Tuning a minibinder against a YceI-like protein

The binder covers a patch made of a charged helix, a histidine and leucine at the end of a strand, and a loop rich in glycine and small nonpolar residues. This surface belongs to the target, a lipid/polyisoprenoid-binding YceI-like domain-containing protein from Bacteroidota.

Target sequence: MKKLLFSLLALAPISLFAQSNNWKLDNSHASVKFTVSHLAISEVEGKFKTFEGDFVATKPDFTDAQINFSVDVNSVDTDSEGRDKHLKGDDFFATDKYPKMTFKSTSFKKVNGKEYALEGNLTIRDVTKKVKFKVTGGSSIKDPWGNNRAGFKATTTIDRTQFNVSGGRPAVGADVEIVLNLEFVQAKA

Starting minibinder, 91 residues: GFVDRINRKLELLDQIAELAKEIGDEDILELVKPAKWYYKDLRDNGDKSSKVEAEFMLVALEIFMDKAKKEYPEYKEEYEEMEKILKEVMQ

Structure prediction before any mutation:
């Protein structure tokens, strides 16, 4: 008789539709850019073309986020082939030894309605330093594919000489402005 | 020829670095390094963007020598010798 079929239908788990706590970077809507002074008269802008990022968060305001970010330093692009080769060398990134820069968050705190303070450990070459980013955004939408999507802008200034990225001083400034524009998509469980 | 001219520029840049070391000018010492790097890349690989970058490093050297000469008149003769050498590098 048909009693066993009703029991099987009642066991369908609701958890199959749960959203995960994992958020993955959408590389097609992301940029990692830097700016440094040149001869004290202008700035050189560069970018890294290859990077990856994710975070885990359980709260709607993301204040418990655990953030990981990685940049392939060989992807540096300053619109000068000679400069890009030099940046990959021993006076700068030494990419043969240290092909990646990494960031691992230690704190992500809301400062006000639109701003967060992000702290974490930035590794460049063989040097790890605690750095702070100002982060704006955190608004989320449902995107056209039905995914939750959140946007962030992160900015900071670092002293590159603290990471032994010392070439070109003093003609090329020590202070490097870093700007990330990021969109993350919540992964489905 | 081309290699000999670049090798002469590298040799002259080494003379600038020696003078800067003698008077303790760390800025000039640090600026000679990228100038040499870009000239070596130009010599070895023919990279025209490295010629441009090298020439900018020579302008940086000129700016810093002029500033330092005015700031440290006790080293005026050393900076004037560096400037003379740099003029030859720029030719």
């Amino acid at each position: 008789m048909k009693k066993l079929l009703f029991s099987l239908l009642a066991l369908a788990p609701i958890s199959l539709f749960a959203q995960s706590n994992n958020w993955k970077l959408d590389n097609s809507h992301a940029s990692v850019k830097f700016t440094v002074s040149h001869l004290a008269i202008s700035e050189v802008e560069g970018k890294f073309k290859t990077f990856e990022g994710d975070f885990v968060a359980t709260k709607p305001d993301f204040t418990d986020a655990q953030i990981n970010f990685s940049v392939d330093v060989n992807s540096v692009d300053t619109d000068s082939e000679g400069r890009d080769k030099h940046l990959k060398g021993d006076d700068f990134f030494a990419t043969d030894k240290y092909p990646k820069m990494t960031f691992k968050s230690t704190s992500f705190k809301k400062v006000n309605g639109k701003e967060y303070a992000l702290e974490g450990n930035l590794t460049i070459r063989d040097v790890t330093k605690k750095v702070k980013f100002k982060v704006t955004g955190g608004s989320s939408i449902k995107d056209p594919w039905g995914n939750n999507r959140a946007g962030f802008k992160a900015t900071t200034t670092i002293d590159r000489t603290q990471f032994n990225v010392s070439g070109g001083r003093p003609a090329v400034g020590a202070d490097v402005e870093i700007v990330l524009n990021l969109e993350f998509v919540q992964a489905k469980a | 020829g081309f290699v000999d001219r670049i090798n002469r520029k590298l040799e002259l840049l080494d003379q600038i670095a020696e003078l800067a070391k003698e008077i303790g000018d760390e800025d000039i010492l640090e600026l000679v390094k990228p100038a040499k790097w870009y000239y070596k890349d130009l010599r070895d690989n023919g990279d025209k963007s490295s010629k441009v970058e090298a020439e900018f490093m020579l302008v940086a050297l000129e700016i810093f020598m002029d500033k330092a000469k005015k700031e440290y008149p006790e080293y005026k003769e050393e900076y004037e010798e560096m400037e003379k050498i740099l003029k030859e590098v720029m030719q």

The patch includes the target's Glu81 to His86, His38 and Leu39, and the loop around Pro170. The binder faces it with its second and third helices and the loop between them. Every structure and outcome here is computed, and no binding has been measured. Each step makes substitutions in the baseline, the best binder so far.

Q: Binder Asp41 and Asp47 both form salt bridges with target Lys85, and Asp47 lies near the like-charged target Glu81. Is D41Q/D47W predicted to bind less or more avidly than the starting design?

A: Far less avidly. The variant cannot be placed reliably on the target, perhaps because both charge partners of Lys85 disappear at once.

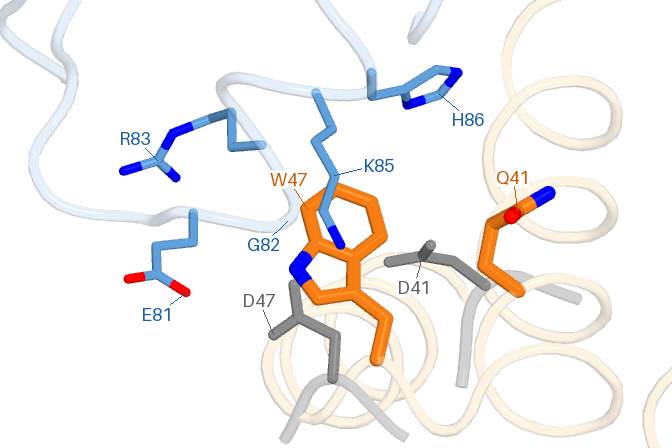
D41Q/D47W laid onto the earlier pose near target Glu81 and Lys85, with old side chains gray, new ones orange and target residues blue. Here and below, any dashes link polar atoms that lie close in one sampled model; the text counts only contacts that most of the models share.

Q: Binder Asp4 has no stable target contact, while Met57 grazes target His38 and Ala171. Briefly: D4E/M57F and predicted binding?

A: Improves it greatly, giving a new baseline. Phe57 rests against target Gly168, Ala171 and Val172, while binder Phe56 gains target Ala171 and Ile63 gains target Leu39. Glu4 has no stable contact either, so the ring's fit against the loop is the likelier cause, though it is not tested alone.

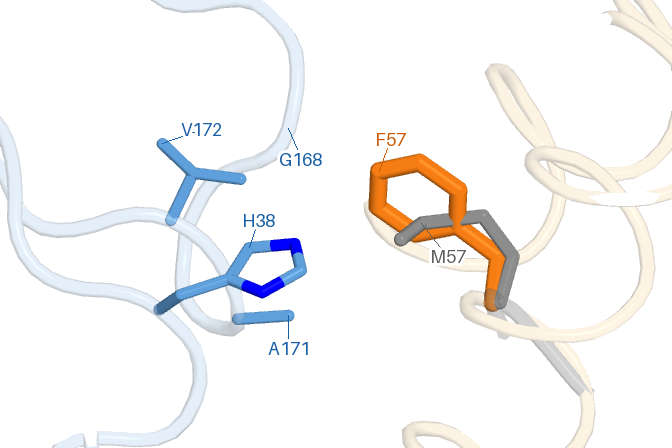
M57F with target His38, Gly168, Ala171 and Val172.

Q: Binder Pro34 brushes target His86 and Gly168, and Glu53 both packs and pairs with target Arg83. Could you say whether P34L/E53D is favorable for binding?

A: No, it is predicted to be unfavorable. Leu34 meets target Gly168, and Asp53 keeps the salt bridge and hydrogen-bonds to target Ser80, but stops packing on Arg83. New polar contacts elsewhere may not repay the packing lost by binder Leu31, Tyr38 and Phe57.

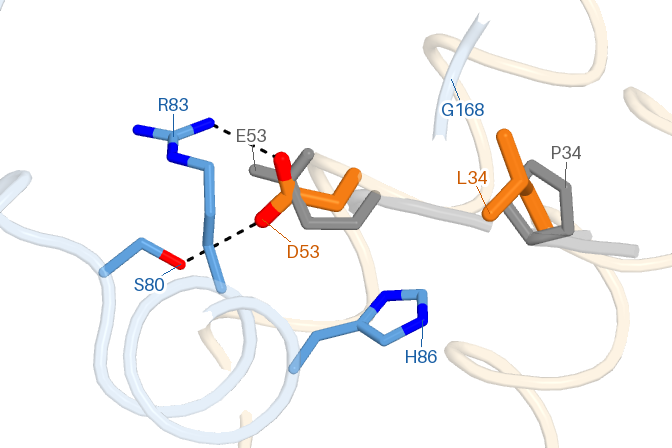
P34L/E53D with target Ser80, Arg83, His86 and Gly168.

Q: Binder Asn45, on the second helix, only just reaches target Lys85, the salt-bridge partner of loop residue Asp47. Is N45S/D47N modelled to bind less or more avidly?

A: More avidly, and it becomes the baseline. Ser45 hydrogen-bonds to target Lys85, and Asn47 lies against target Glu81. Removing repulsion from Glu81 while giving Lys85 another partner plausibly outweighs the lost bridge.

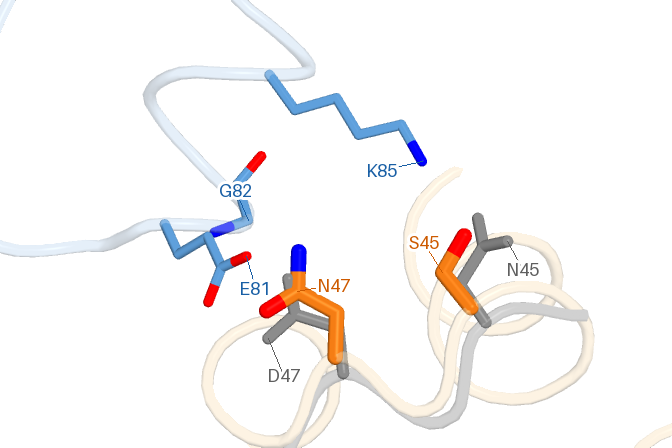
N45S/D47N with target Glu81, Gly82 and Lys85.

Q: Binder Trp37 lies across target Lys85 and His86, and Ser50 skims target Gly82. What does W37Q/S50V do to predicted binding?

A: Impairs it severely, leaving no dependable binding pose. Glutamine probably cannot replace the broad indole surface, although Val50 may share the blame.

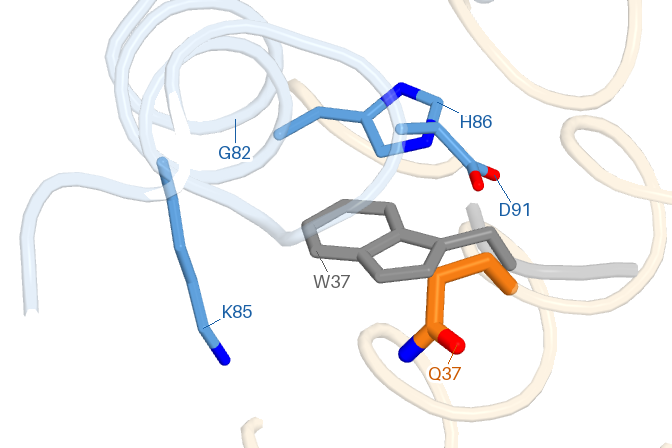
W37Q with target Lys85, His86 and Asp91.

Q: Binder Asn47 touches target Glu81, and Ile63, on the third helix, touches target Leu39. Is N47K/I63Y a favorable change?

A: No, strongly unfavorable in the prediction. Lys47 still meets Glu81 but brings positive charge near target Lys85, which loses its hydrogen bond to binder Ser45. Tyr63 gives up the Leu39 contact, so both substitutions may hurt.

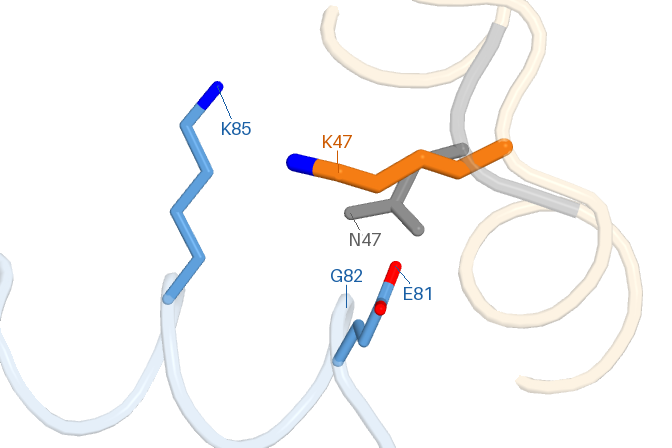
N47K with target Glu81, Gly82 and Lys85.

Q: On the binder's second helix, Asp27 rests on target Pro170 and Glu30 grazes target Arg169. Should we expect D27L/E30Q to bind less or more avidly?

A: Less avidly, by prediction. Leu27 keeps the proline contact, and Gln30 only brushes the loop. Binder Lys33 and Phe56 even gain partners, so the contacts do not explain the decline.

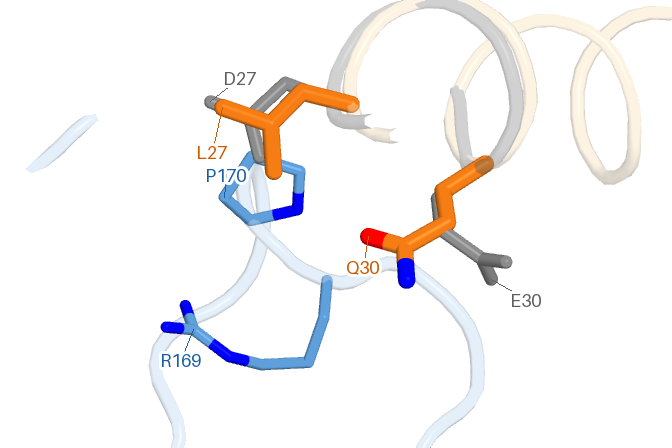
D27L/E30Q with target Arg169 and Pro170.

Q: Binder Asn47 sits against target Glu81, and Glu53 bridges to target Arg83. Briefly: N47W/E53A and computed binding?

A: Impairs it greatly. Trp47 spreads over target Glu81, Gly82 and Lys85, but Ala53 holds nothing, and binder Ser45, Phe57 and Ile63 each lose a contact. The added surface apparently cannot offset these losses.

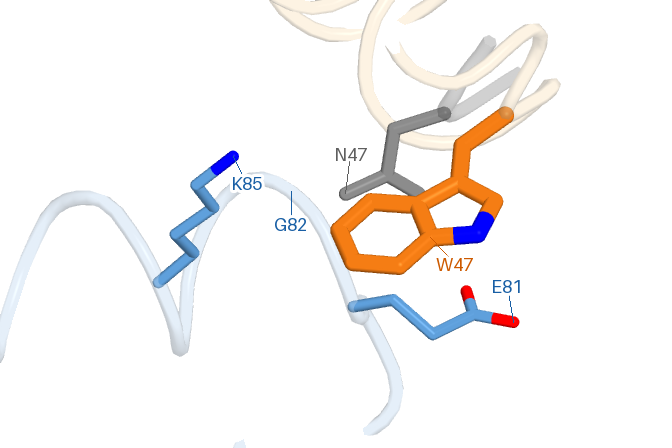
N47W with target Glu81, Gly82 and Lys85.

Q: Binder Ser45 hydrogen-bonds to target Lys85, and Phe56 nestles among target His38, Leu39 and Ala171. Would you call S45N/F56Y favorable?

A: No, the model finds it unfavorable. Asn45 loses the hydrogen bond, and Tyr56 keeps only His38, perhaps because its hydroxyl suits the nonpolar neighbors poorly. Binder Asp41 and Ile63 also lose packing.

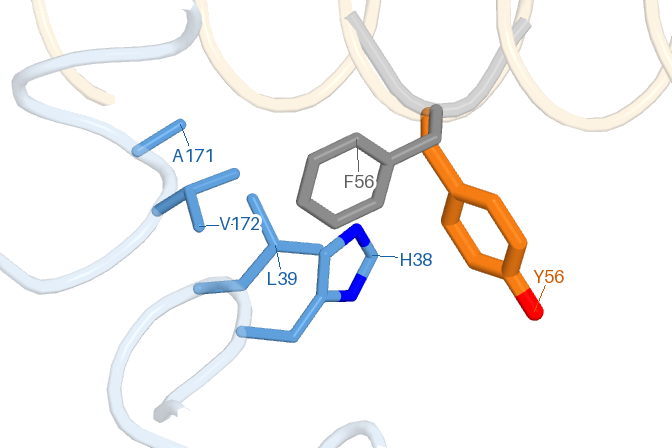
F56Y with target His38, Leu39 and Ala171.

Q: Binder Asn47 meets target Glu81, while Phe56 spans target His38, Leu39 and Ala171. Is N47Y/F56L predicted to bind less or more avidly than the baseline?

A: Far less avidly. Tyr47 stays on Glu81, but Leu56 reaches only His38, and binder Ser45 and Ile63 lose their holds on target Lys85 and Leu39. Leucine, like tyrosine, seems to fit less well than phenylalanine, and bulk at 47 may add to the cost.

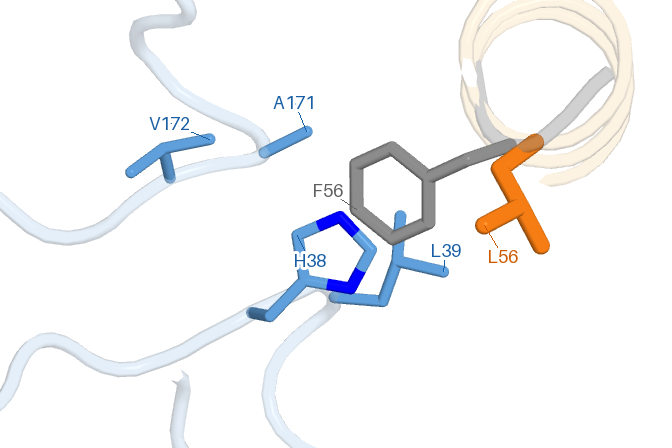
F56L with target His38, Leu39 and Ala171.

Q: Binder Glu30 lightly touches target Arg169, and Trp37 covers target Lys85 and His86. How does E30D/W37T affect modelled binding?

A: Impairs it sharply. Asp30 remains marginal, Thr37 retains only His86, and binder Phe57 slips off target Val172. Threonine is probably too small to cover the target helix.

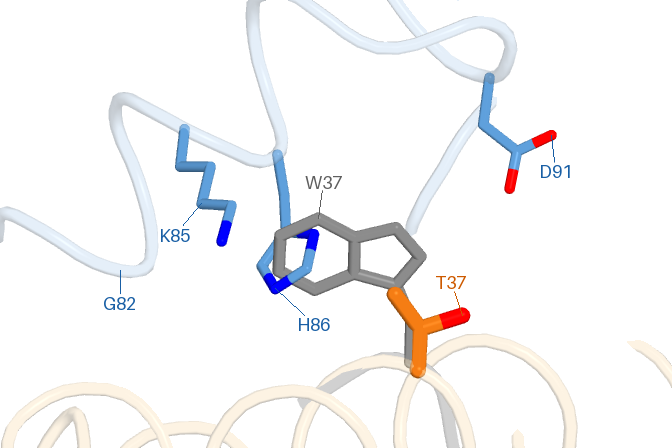
W37T with target Lys85, His86 and Asp91.

Q: Binder Asn47 contacts target Glu81, and Ala60, on the third helix, scarcely reaches target Leu39 and Ala171. Could you say whether N47Q/A60W is favorable?

A: No, it is predicted to be very unfavorable. Gln47 hydrogen-bonds to Glu81, and Trp60 presses on Leu39 and Ala171. However, binder Ile63 and Phe56 lose those same two partners, and Ser45 loses target Lys85. The larger side chains may simply displace existing contacts.

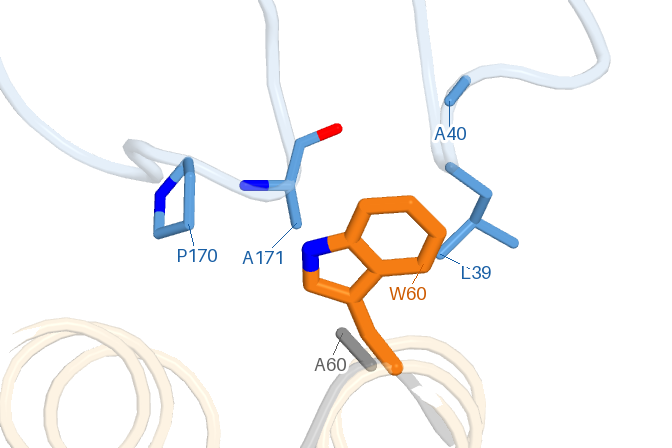
A60W with target Leu39, Pro170 and Ala171.

Q: Binder Glu53 pairs with target Arg83, and Ala60 skims target Leu39 and Ala171. Is E53D/A60F expected to bind less or more avidly?

A: Far less avidly, with no trustworthy pose predicted. A shorter acid and a crowding ring could each disturb the seating of the third helix, and this step cannot separate them.

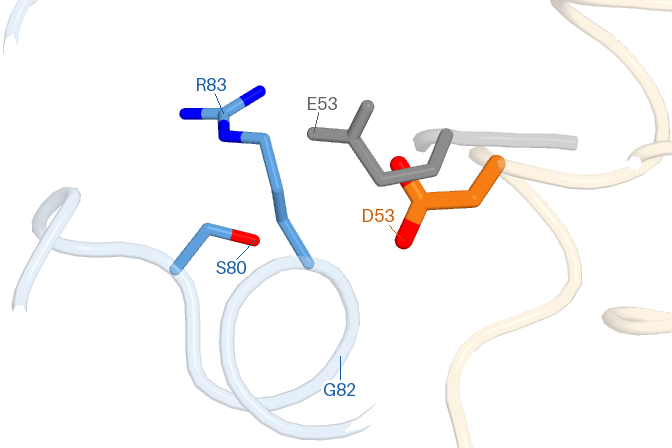
E53D with target Ser80, Gly82 and Arg83.

Q: Binder Trp37 rests on target Lys85 and His86, and Glu53 bridges to target Arg83. Briefly: W37Q/E53Q and predicted binding?

A: Impairs it greatly, and the binder's placement becomes uncertain. Losing both the ring and the charge probably removes two anchors on the target helix.

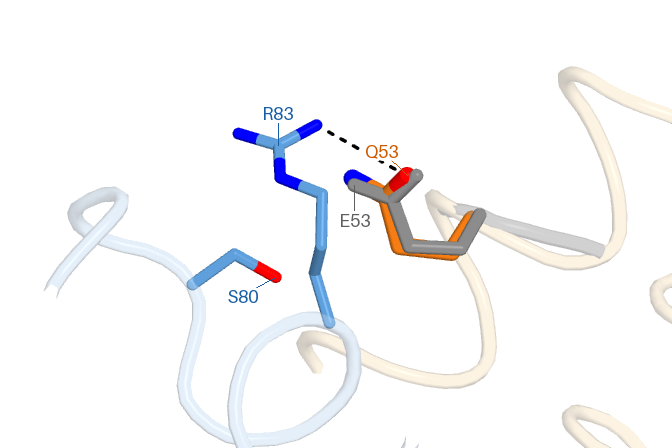
E53Q with target Ser80 and Arg83.

Q: Binder Pro34, in the second helix, grazes target His86 and Gly168, and Asn47 lies on target Glu81. Is P34N/N47V a favorable change?

A: Yes, favorable in the prediction, and it becomes the baseline. Asn34 settles against His86, and Val47 keeps Glu81. Binder Glu30 now hydrogen-bonds to the backbone of target Gly168 and Lys33 bridges to target Asp91, though Phe57 loses target Val172. Replacing proline may relax the helix, while compact valine leaves the Ser45 bond intact.

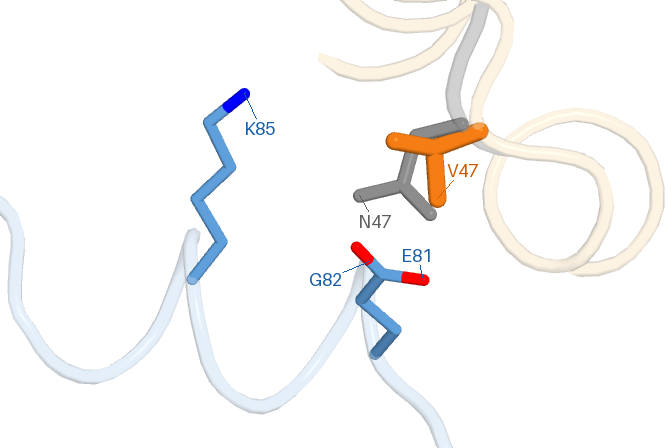
N47V with target Glu81, Gly82 and Lys85.

Q: Binder Glu30 bonds to the backbone of target Gly168. Binder Tyr38 lies against target Gly82, Arg83 and His86, hydrogen-bonding to the last. Is E30R/Y38E modelled to bind less or more avidly?

A: Far less avidly. Arg30 trades the backbone bond for contact with target Arg169, and Glu38 keeps the His86 bond but none of the packing. Binder Ser45, Phe57 and Ile63 lose contacts too. The missing ring is a plausible cause, as is the charge reversal at 30.

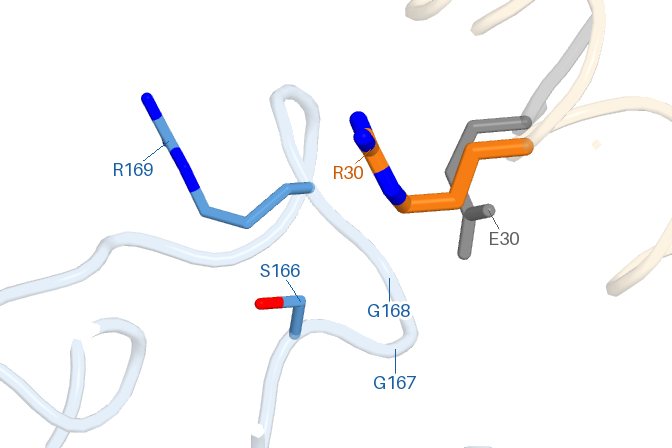
E30R with target Gly167, Gly168 and Arg169.

Q: Binder Trp37 covers target Lys85 and His86, and Glu53 pairs with target Arg83. What does W37S/E53Y do to computed binding?

A: Impairs it severely, and no reliable pose emerges. A ring at 53 seemingly makes up for neither the salt bridge nor the ring lost at 37.

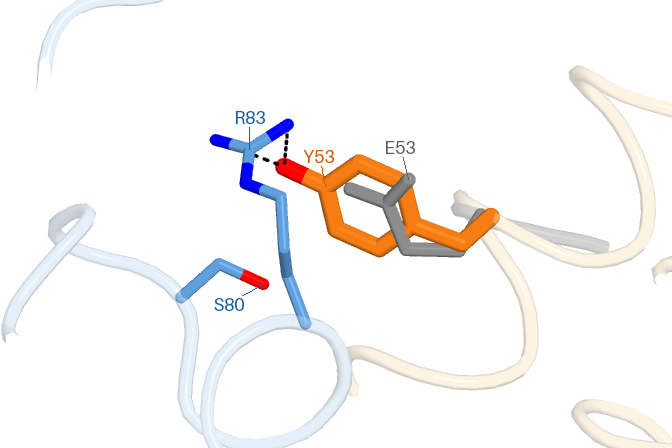
E53Y with target Ser80 and Arg83.

The best design carries D4E/P34N/N45S/D47V/M57F. It is predicted to bind far better than the start, with a confidently modelled interface.

Final sequence: GFVERINRKLELLDQIAELAKEIGDEDILELVKNAKWYYKDLRDSGVKSSKVEAEFFLVALEIFMDKAKKEYPEYKEEYEEMEKILKEVMQ

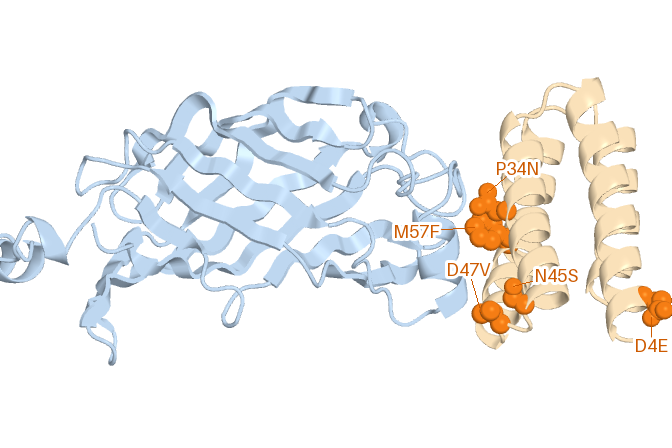
The final complex, with the target pale blue, the binder pale orange and side chains that differ from the start as orange spheres.

Against the target's charged helix, the predictions favor broad aromatic side chains flanked by matched polar ones. Binder Trp37 and Tyr38 cover the surface around target His86, binder Glu53 pairs with target Arg83, and binder Asp41 and Ser45 hold target Lys85. Beside target Glu81, binder position 47 does best with a compact, uncharged residue such as valine or asparagine, and the best design also has asparagine in place of proline at 34.

Against target His38, Leu39 and the loop around Ala171, the predictions favor phenylalanine at binder positions 56 and 57, supported by Ile63 and Phe64, with a small residue at 60. They disfavor variants that shrink Trp37, replace Tyr38 or Phe56, shorten or neutralize Glu53, or put long or bulky side chains at 47 or 60. Because the substitutions come in pairs, each of these preferences remains an inference.